Designing a minibinder against a SnoaL-like polyketide cyclase

The target is a SnoaL-like polyketide cyclase from Actinomycetes, and the sequence used may be just one domain of the protein.

Target sequence: MSQILLASNEKPAVEELTAPVREFIAAVNADDLPAAMDRLAADSVHHGRISNYRPEGVRVLFRLLRGVLPDLRFEIRDMRVDGDRVVSRIVGTGTHTGSYLNKPPTNRPIAWESVDIATVGRDQHGAMVILERFWDVYADARTWEEIGFIPAVMC

The starting design is a 70-residue minibinder: DQKVHILNDEIVATLTDEQIKEVEEIGKEEAKSLTKLSGKFITIKLGDKKYIALVVLDEDNDVWVFLGPL

Modelled complex:
């Protein structure tokens, strides 16, 4: 016995919902912040551990982070969709070779995990974009204290 | 003249004009010890409340003060 359920075609496909998050990360990894900012709604609000930001603040913080870690890279390790929300576990890596807090670089590799909860939706042109985001960082405090980098990534 | 941007918008909405000016002056002063594309954390006291702040000097010589609760 089989029953065919007609699927609603009003819901975006998973690939479409995840695209702005994946494209944001890819653009940051490519050091293309204009492309990364294009994945954010102009009036979006982005929440870090300490503060919240408009897109221009997000741009500045990622420029700072790239300056501290010239080889900065993010990798999405897990991704789930729940309605209009995309939850991603993201690993950041880099080598502390840039200046931060006017202190010399430690030249040590670092890695940290983060959780990104992005609400996505369509902009005025029909493109799927990030409307709101919570990006929280988890780090081993002992490791971060040894390299003196915790304050930059905790934002 | 150096431009100062202040965020978190929710905290900024709770500040008086005089307190906003005070944050701008603190941000400019703290930025003097920064190189471009670098930042530092400070504590800012406004009245009876304390805030953590990340002060950043960007590549255009603008100052950013990202406020958070302490």
């Amino acid at each position: 016995m089989s029953q065919i359920l007609l699927a609603s075609n009003e819901k975006p496909a998973v690939e479409e919902l995840t695209a702005p998050v994946r494209e944001f990360i890819a653009a940051v990894n490519a050091d293309d912040l204009p492309a990364a900012m294009d994945r954010l709604a102009a009036d979006s609000v982005h929440h870090g551990r300490i503060s919240n930001y408009r897109p221009e603040g997000v741009r500045v913080l990622f420029r700072l982070l790239r300056g501290v870690l010239p080889d900065l890279r993010f990798e999405i390790r897990d991704m789930r969709v729940d309605g209009d929300r995309v939850v991603s576990r993201i690993v950041g890596t880099g080598t502390h070779t840039g200046s931060y807090l006017n202190k010399p670089p430690t030249n040590r590799p670092i890695a940290w995990e983060s959780v990104d909860i992005a609400t996505v939706g369509r902009d005025q042109h029909g493109a799927m974009v990030i409307l709101e985001r919570f990006w929280d960082v988890y780090a081993d405090a002992r490791t971060w204290e040894e390299i003196g980098f915790i304050p930059a990534v905790m934002c | 003249d150096q431009k100062v941007h202040i965020l978190n918008d929710e905290i900024v909405a709770t500040l008086t004009d005089e307190q906003i000016k005070e944050v701008e002056e603190i941000g400019k002063e703290e930025a003097k010890s920064l190189t471009k594309l670098s930042g530092k954390f400070i504590t800012i006291k406004l009245g009876d409340k304390k805030y953590i702040a990340l002060v950043v000097l960007d590549e255009d010589n603008d100052v950013w003060v990202f406020l958070g609760p302490l």

The site on the target includes a loop from Ile50 to Arg54 and the helical surface after it, formed by Glu56, Gly57, Arg59, Val60, Leu61, Arg63 and Leu64. Other loops contribute Tyr100, Leu101 and Asn102, and a largely hydrophobic patch around Phe149, Ile150, Pro151 and Val153.

Every structure and outcome here is computed by a predictive model, and none is measured in a laboratory. Each round makes a replacement in the running best, initially the starting design, and is compared with it.

Round 1. Thr16 lies in a binder loop and has no consistent contact with the target. What does Thr16Ser do? Prediction: the replacement is harmless, and the running best stays as it is. Ser16 makes no consistent contact either. Elsewhere, binder Asp58 meets target Val60, and binder Glu59 forms a salt bridge with target Arg59, with no net benefit. The missing methyl group probably lies too far from the interface to matter.

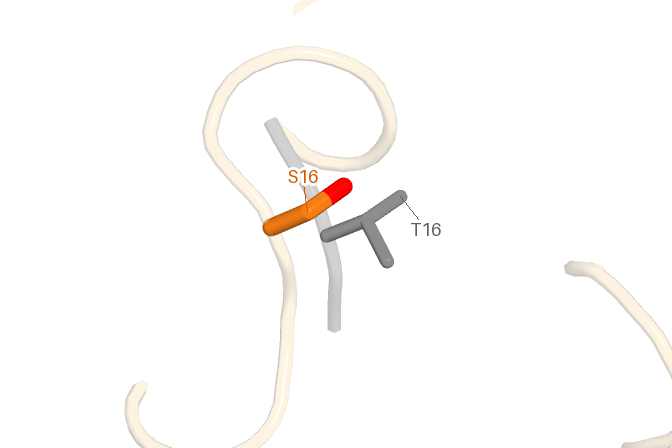
Thr16Ser, with the old side chain in gray and the new one in orange; target residues, blue in the close-ups, are too distant to be drawn here. The close-ups each come from a single predicted structure, whose polar contacts are dashed; the text goes by what most predictions agree on, which may be fewer bonds.

Round 2. Ser38, in the binder's second strand, only grazes target Leu64 and Asn102. How does Ser38Pro fare? Prediction: it is very harmful, and is dropped. The model can no longer place the binder with confidence. This stretch may be sensitive to residue shape, and proline adds a rigid ring while removing a backbone hydrogen-bond donor.

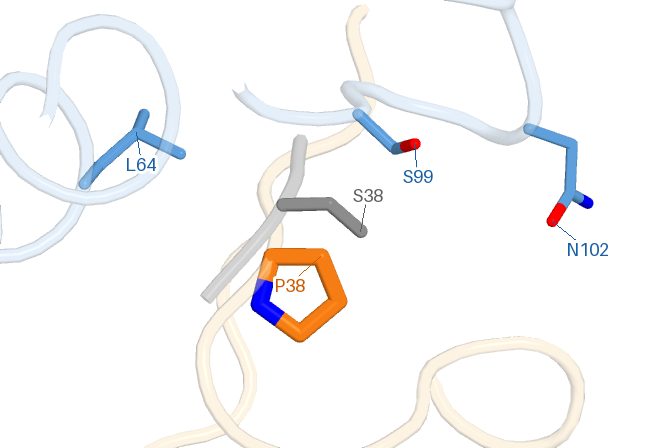
Ser38Pro beside target Leu64, Ser99 and Asn102.

Round 3. The binder's loop residue Asn8 rests against target Asn52 and hydrogen-bonds to it. What follows when Asn8Gln lengthens the side chain by one carbon? Prediction: affinity is expected to fall, so Asn8 stays. The variant's position on the target is uncertain. The amide group is unchanged, which suggests that the hydrogen bond depends on holding it at a particular distance from the backbone.

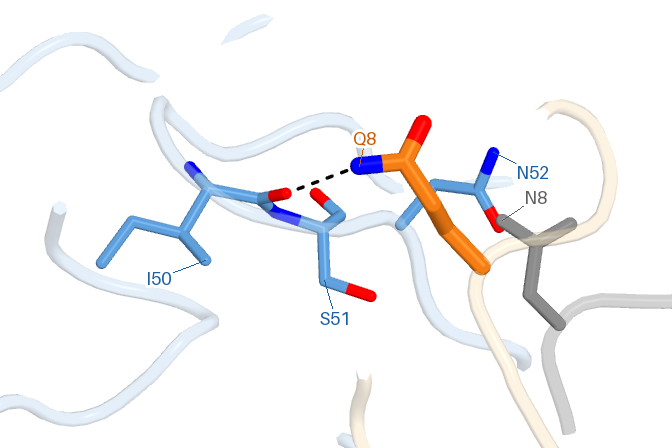
Asn8Gln with target Ile50, Ser51 and Asn52.

Round 4. Leu67, in the binder's fourth strand, hydrogen-bonds through its backbone to target Ser51. What is the effect of Leu67Arg? Prediction: the replacement is strongly harmful and is not kept. No reliable binding arrangement emerges. Arginine could make the same backbone bond, so that contact does not explain the result. Perhaps leucine's hydrophobic side chain helps to hold the strand in place.

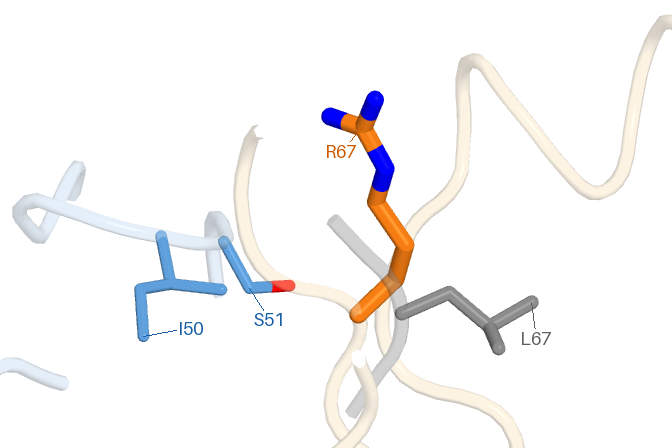
Leu67Arg, overlaid on the earlier design's pose, with target Ile50 and Ser51.

Round 5. Leu54, in the binder's third strand, lies against target Cys155. How does the interface respond to Leu54Asp? Prediction: a large reduction in affinity is expected, and leucine stays. The complex is no longer modelled with confidence. Aspartate is shorter and charged, so it probably gives up hydrophobic packing and is costly to shield from water in these surroundings.

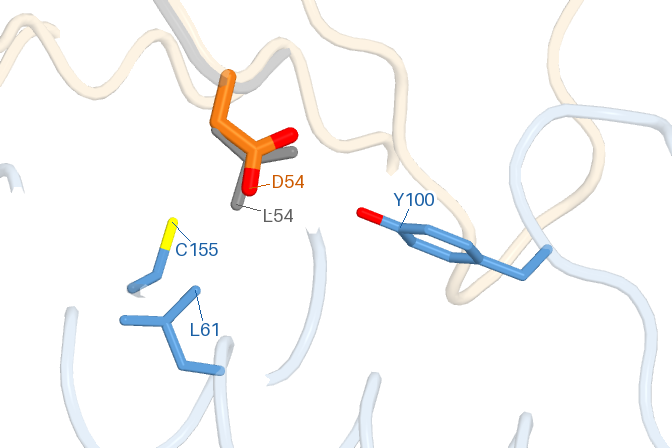
Leu54Asp, overlaid on the earlier design's pose, with target Leu61, Tyr100 and Cys155.

Round 6. The binder's Glu59 reaches from a loop to form a salt bridge with target Arg63. What happens with Glu59Tyr? Prediction: it does great harm, and the running best is unchanged. The model finds no convincing placement for the variant. With both Arg59 and Arg63 on this face of the target's helix, a neutral ring is likely a poor substitute for a negative charge.

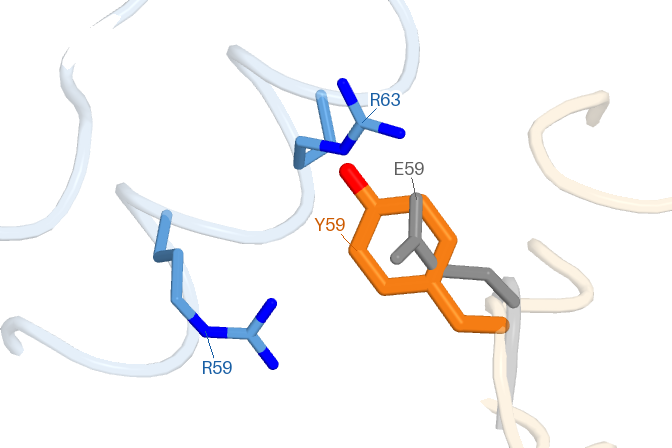
Glu59Tyr, overlaid on the earlier design's pose, with target Arg59 and Arg63.

Round 7. Binder Ser38 still makes only light contact with target Leu64 and Asn102. What does the hydrophobic side chain of Ser38Leu bring? Prediction: it is expected to reduce affinity sharply, and is discarded. How the binder sits becomes unclear. Leucine and proline are both bulkier and less polar than serine, so this position may need a small or polar residue, however light its contacts look.

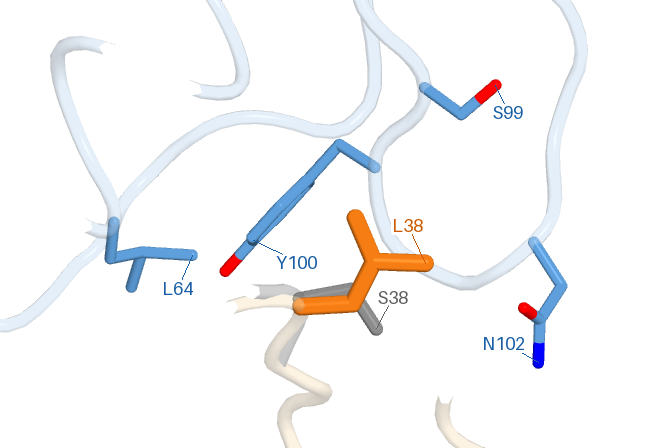
Ser38Leu among target Leu64, Ser99, Tyr100 and Asn102.

Round 8. Trp64, in the binder's fourth strand, covers Glu56, Gly57 and Val60 on the target's helix. How does Trp64Gln compare? Prediction: the replacement is very harmful, so tryptophan remains. There is no dependable model of the new interface. Glycine has no side chain and leaves an open patch on a helix, which a broad ring can lie across. Flexible, polar glutamine probably cannot cover it as well.

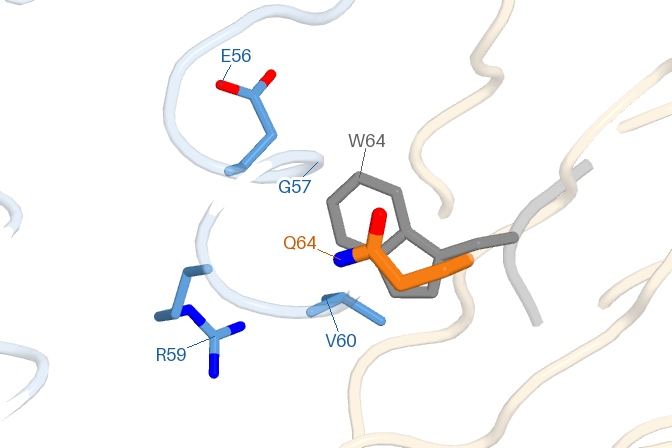
Trp64Gln facing target Glu56, Gly57, Arg59 and Val60.

Round 9. Lys40, in the binder's second strand, just brushes target Leu101. What comes of Lys40Asn? Prediction: the change is harmful and is set aside. The binder's placement becomes doubtful. So light a contact explains little, but asparagine is shorter, uncharged and less suited to strands, and any of these differences could count.

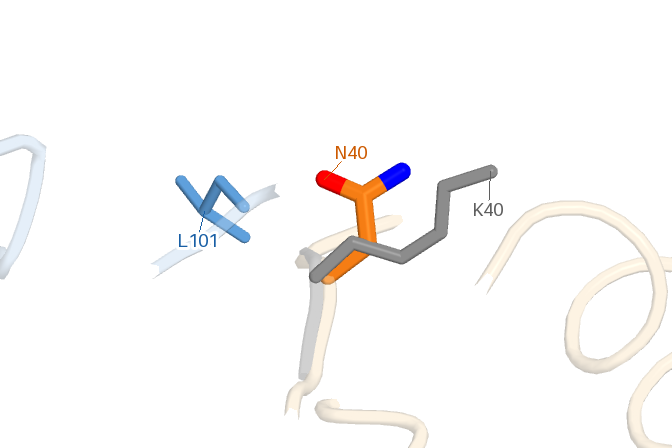
Lys40Asn next to target Leu101.

Round 10. Gly68, in the binder's fourth strand, is in marginal contact with target Ile50. What does Gly68Ala do by adding a methyl group? Prediction: affinity is expected to drop steeply, and glycine is retained. The model does not settle on a trustworthy complex. There may be no room for a side chain here, or the backbone may need a shape that glycine adopts most easily.

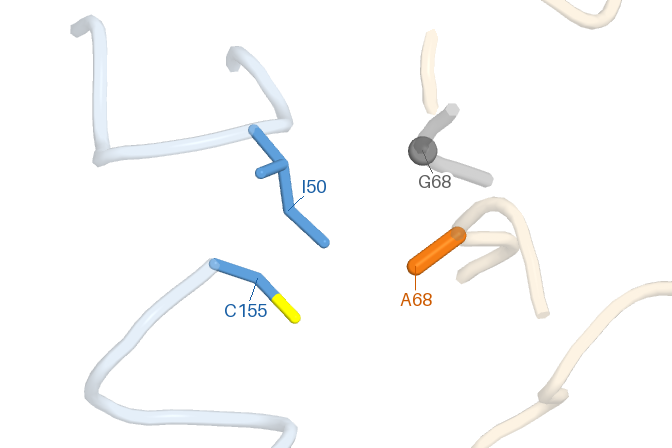
Gly68Ala with target Ile50 and Cys155.

Round 11. Binder Lys40 again starts from its faint contact with target Leu101. How does Lys40Arg fare? Prediction: it is helpful, and this variant becomes the running best. Arg40 lightly touches target Asn102 as well as Leu101, though these contacts hardly account for the gain. Taken with the asparagine result, it suggests a preference for a long, positively charged side chain.

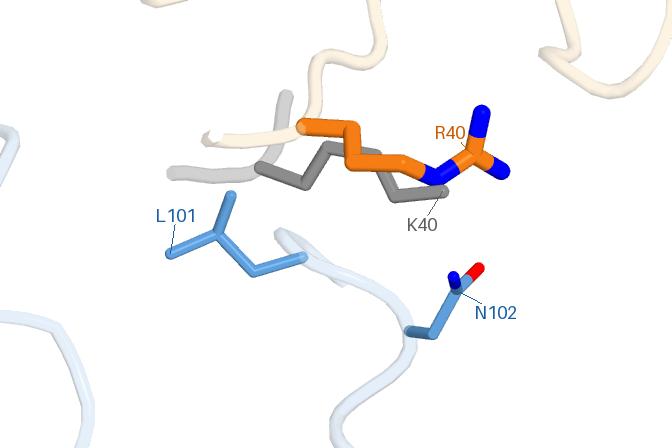
Lys40Arg next to target Leu101 and Asn102.

Round 12. In the running best, binder Leu54 now sits against target Phe149. What results from exchanging one hydrophobic residue for another in Leu54Met? Prediction: the replacement is expected to reduce affinity, and is not carried forward. Met54 loses the packing against Phe149 and only skims target Leu61 and Tyr100. Being hydrophobic seems insufficient, and leucine's branched shape probably fits better than a flexible, unbranched chain.

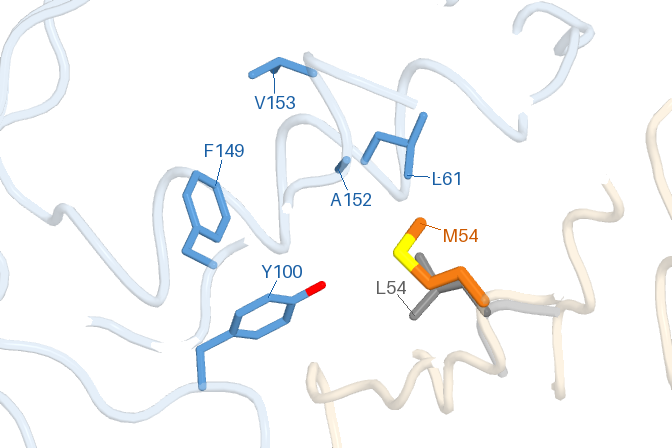
Leu54Met among target Leu61, Tyr100, Phe149, Ala152 and Val153.

Round 13. Phe66, in the binder's fourth strand, nestles against target Tyr53, Gly57 and Leu61. What is the consequence of Phe66Met? Prediction: it is severely harmful, and phenylalanine stays. The variant cannot be positioned reliably. A flat, rigid ring likely fills the space where the target's loop meets its helix in a way that methionine cannot.

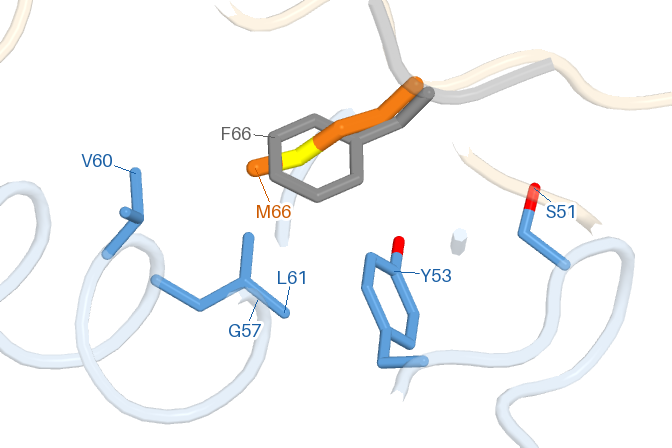
Phe66Met with target Ser51, Tyr53, Gly57, Val60 and Leu61.

Round 14. Binder Leu54 remains in contact with target Phe149. What happens when Leu54Ala trims it to a methyl group? Prediction: a large loss of affinity is expected, so the running best stands. The modelled arrangement is too uncertain to read. Alanine probably leaves a gap. Aspartate, methionine and alanine together suggest that this position needs hydrophobic bulk of a particular shape.

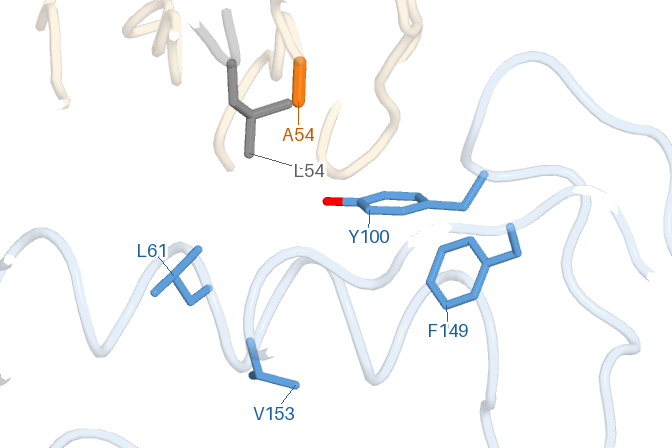
Leu54Ala among target Leu61, Tyr100, Phe149 and Val153.

Round 15. Leu37, in the binder's second strand, leans on target Arg63. What does moving its branch point through Leu37Ile do? Prediction: the replacement is expected to enhance affinity, and it joins Arg40 in the running best. Ile37 keeps the Arg63 contact and adds target Tyr100. Binder Ile52 also comes to rest on target Pro151, and binder Phe66 on target Val60. Isoleucine branches close to the backbone and favors strands, so it may steady this strand and seat the sheet more snugly.

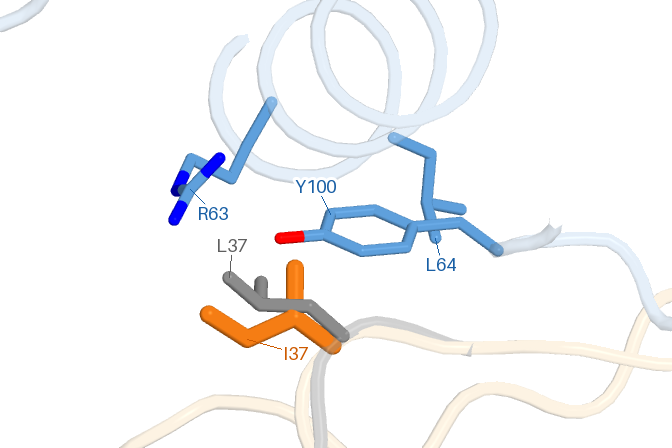
Leu37Ile with target Arg63, Leu64 and Tyr100.

Round 16. Leu7, in the binder's first strand, lies along target Tyr53 and Arg54. How does the polar side chain of Leu7Gln fare? Prediction: it is helpful, and is carried forward with Ile37 and Arg40. Gln7 preserves both packing contacts and adds a hydrogen bond to the backbone of Arg54. That bond is the likely source of the gain, since leucine has no polar group to offer the target's main chain.

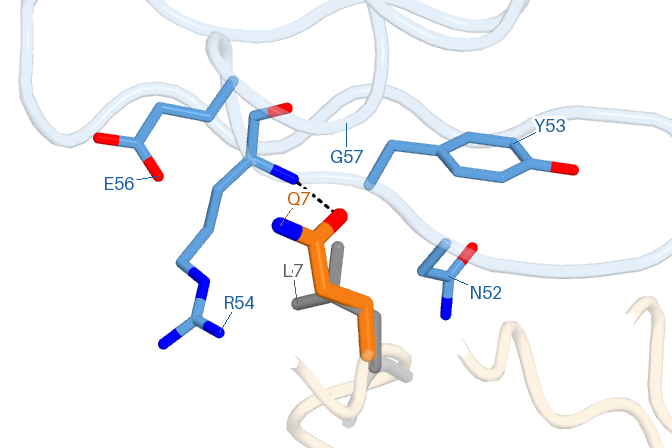
Leu7Gln with target Asn52, Tyr53, Arg54, Glu56 and Gly57.

Round 17. Binder Gln7 now packs against target Tyr53 and Arg54 and hydrogen-bonds to the latter's backbone. What changes with Gln7Lys? Prediction: affinity is expected to fall greatly, and glutamine stays. Lys7 loses the bond and the packing, merely grazing target Asn52 and Arg54, while binder Phe66 loses its contact with target Leu61. The lysine side chain cannot accept a hydrogen bond, and its positive charge is probably repelled by Arg54.

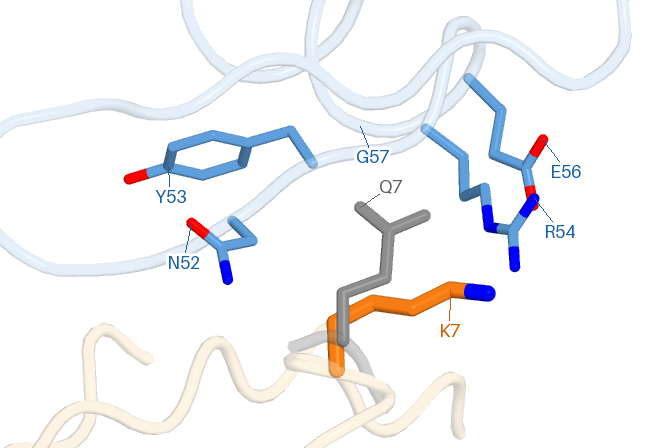
Gln7Lys with target Asn52, Tyr53, Arg54, Glu56 and Gly57.

Round 18. Gly39, in the binder's second strand, makes a backbone-to-backbone hydrogen bond with target Tyr100, and its backbone also bonds to target Asn102. What is the effect of Gly39Ala? Prediction: it is harmless but brings no advantage, so glycine stays. Ala39 rests against target Leu64 in place of those bonds, and binder Phe41 and Ile52 both lose contact with target Pro151. The new packing may roughly offset the losses.

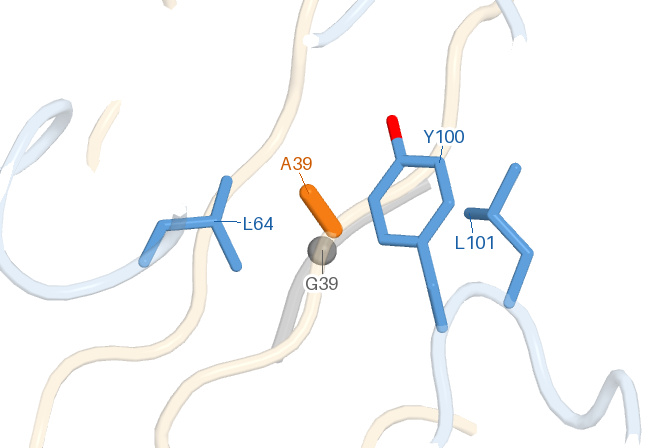
Gly39Ala with target Leu64, Tyr100 and Leu101.

Round 19. Binder Gln7 still has its packing against target Tyr53 and Arg54 and its bond to the Arg54 backbone. What does the negative charge of Gln7Glu do? Prediction: the replacement is harmless, and the running best is unchanged. Glu7 keeps the same contacts. Binder Gly39 shifts its backbone bond from target Tyr100 to Leu101, and binder Phe41 trades target Ile150 and Pro151 for Tyr100. Glutamine and glutamate have similar reach and both accept hydrogen bonds, which seems to matter more than adding a negative charge.

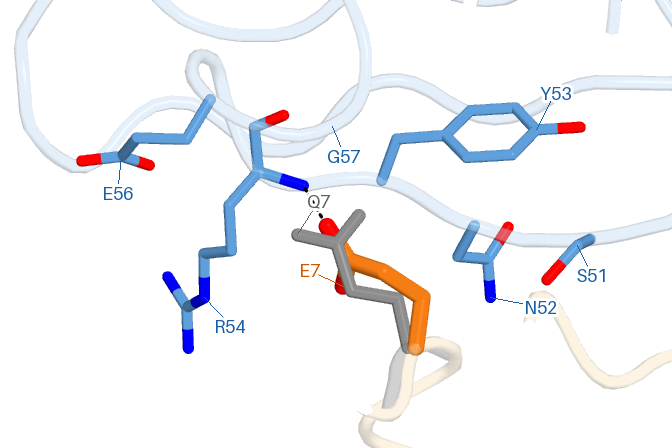
Gln7Glu with target Ser51, Asn52, Tyr53, Arg54, Glu56 and Gly57.

The best design overall is the one from round 16, which carries Leu7Gln, Leu37Ile and Lys40Arg. It is predicted to be a large improvement on the start, and its interface is modelled with confidence.

Final sequence: DQKVHIQNDEIVATLTDEQIKEVEEIGKEEAKSLTKISGRFITIKLGDKKYIALVVLDEDNDVWVFLGPL

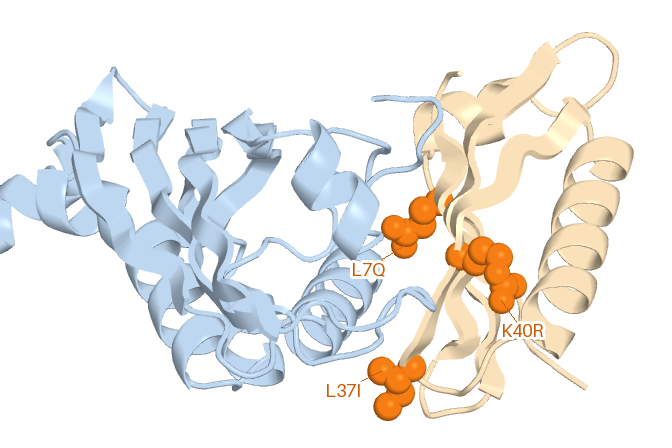
The whole final complex, with the target in pale blue, the binder in pale orange and the side chains that differ from the start as orange spheres.

What does this target want from a binder? The predictions favor aromatic rings against its helix: binder Trp64 over target Glu56, Gly57 and Val60, and binder Phe66 against target Tyr53, Gly57, Val60 and Leu61. They also favor leucine at binder position 54, near target Phe149, and isoleucine at binder position 37, against target Arg63. Binder Phe41 and Ile52 extend the hydrophobic surface to target Pro151, although neither is tested by replacement.

Among polar residues, the predictions favor glutamine or glutamate at binder position 7 to bond with the target's Arg54 backbone, binder Asn8 to pair with target Asn52, and binder Glu59 facing the arginines of the target's helix. Binder Asp9, also untested, forms a salt bridge with target Arg54. Arginine is preferred at binder position 40, despite its faint contacts. Small residues suit the binder's Ser38 and Gly68 positions, and position 39 accepts glycine or alanine.

The binder changes to avoid, by these predictions, are lysine at 7, glutamine at 8, proline or leucine at 38, asparagine at 40, a smaller, charged or unbranched side chain at 54, loss of the negative charge at 59, loss of the rings at 64 and 66, arginine at 67 and even a methyl group at 68.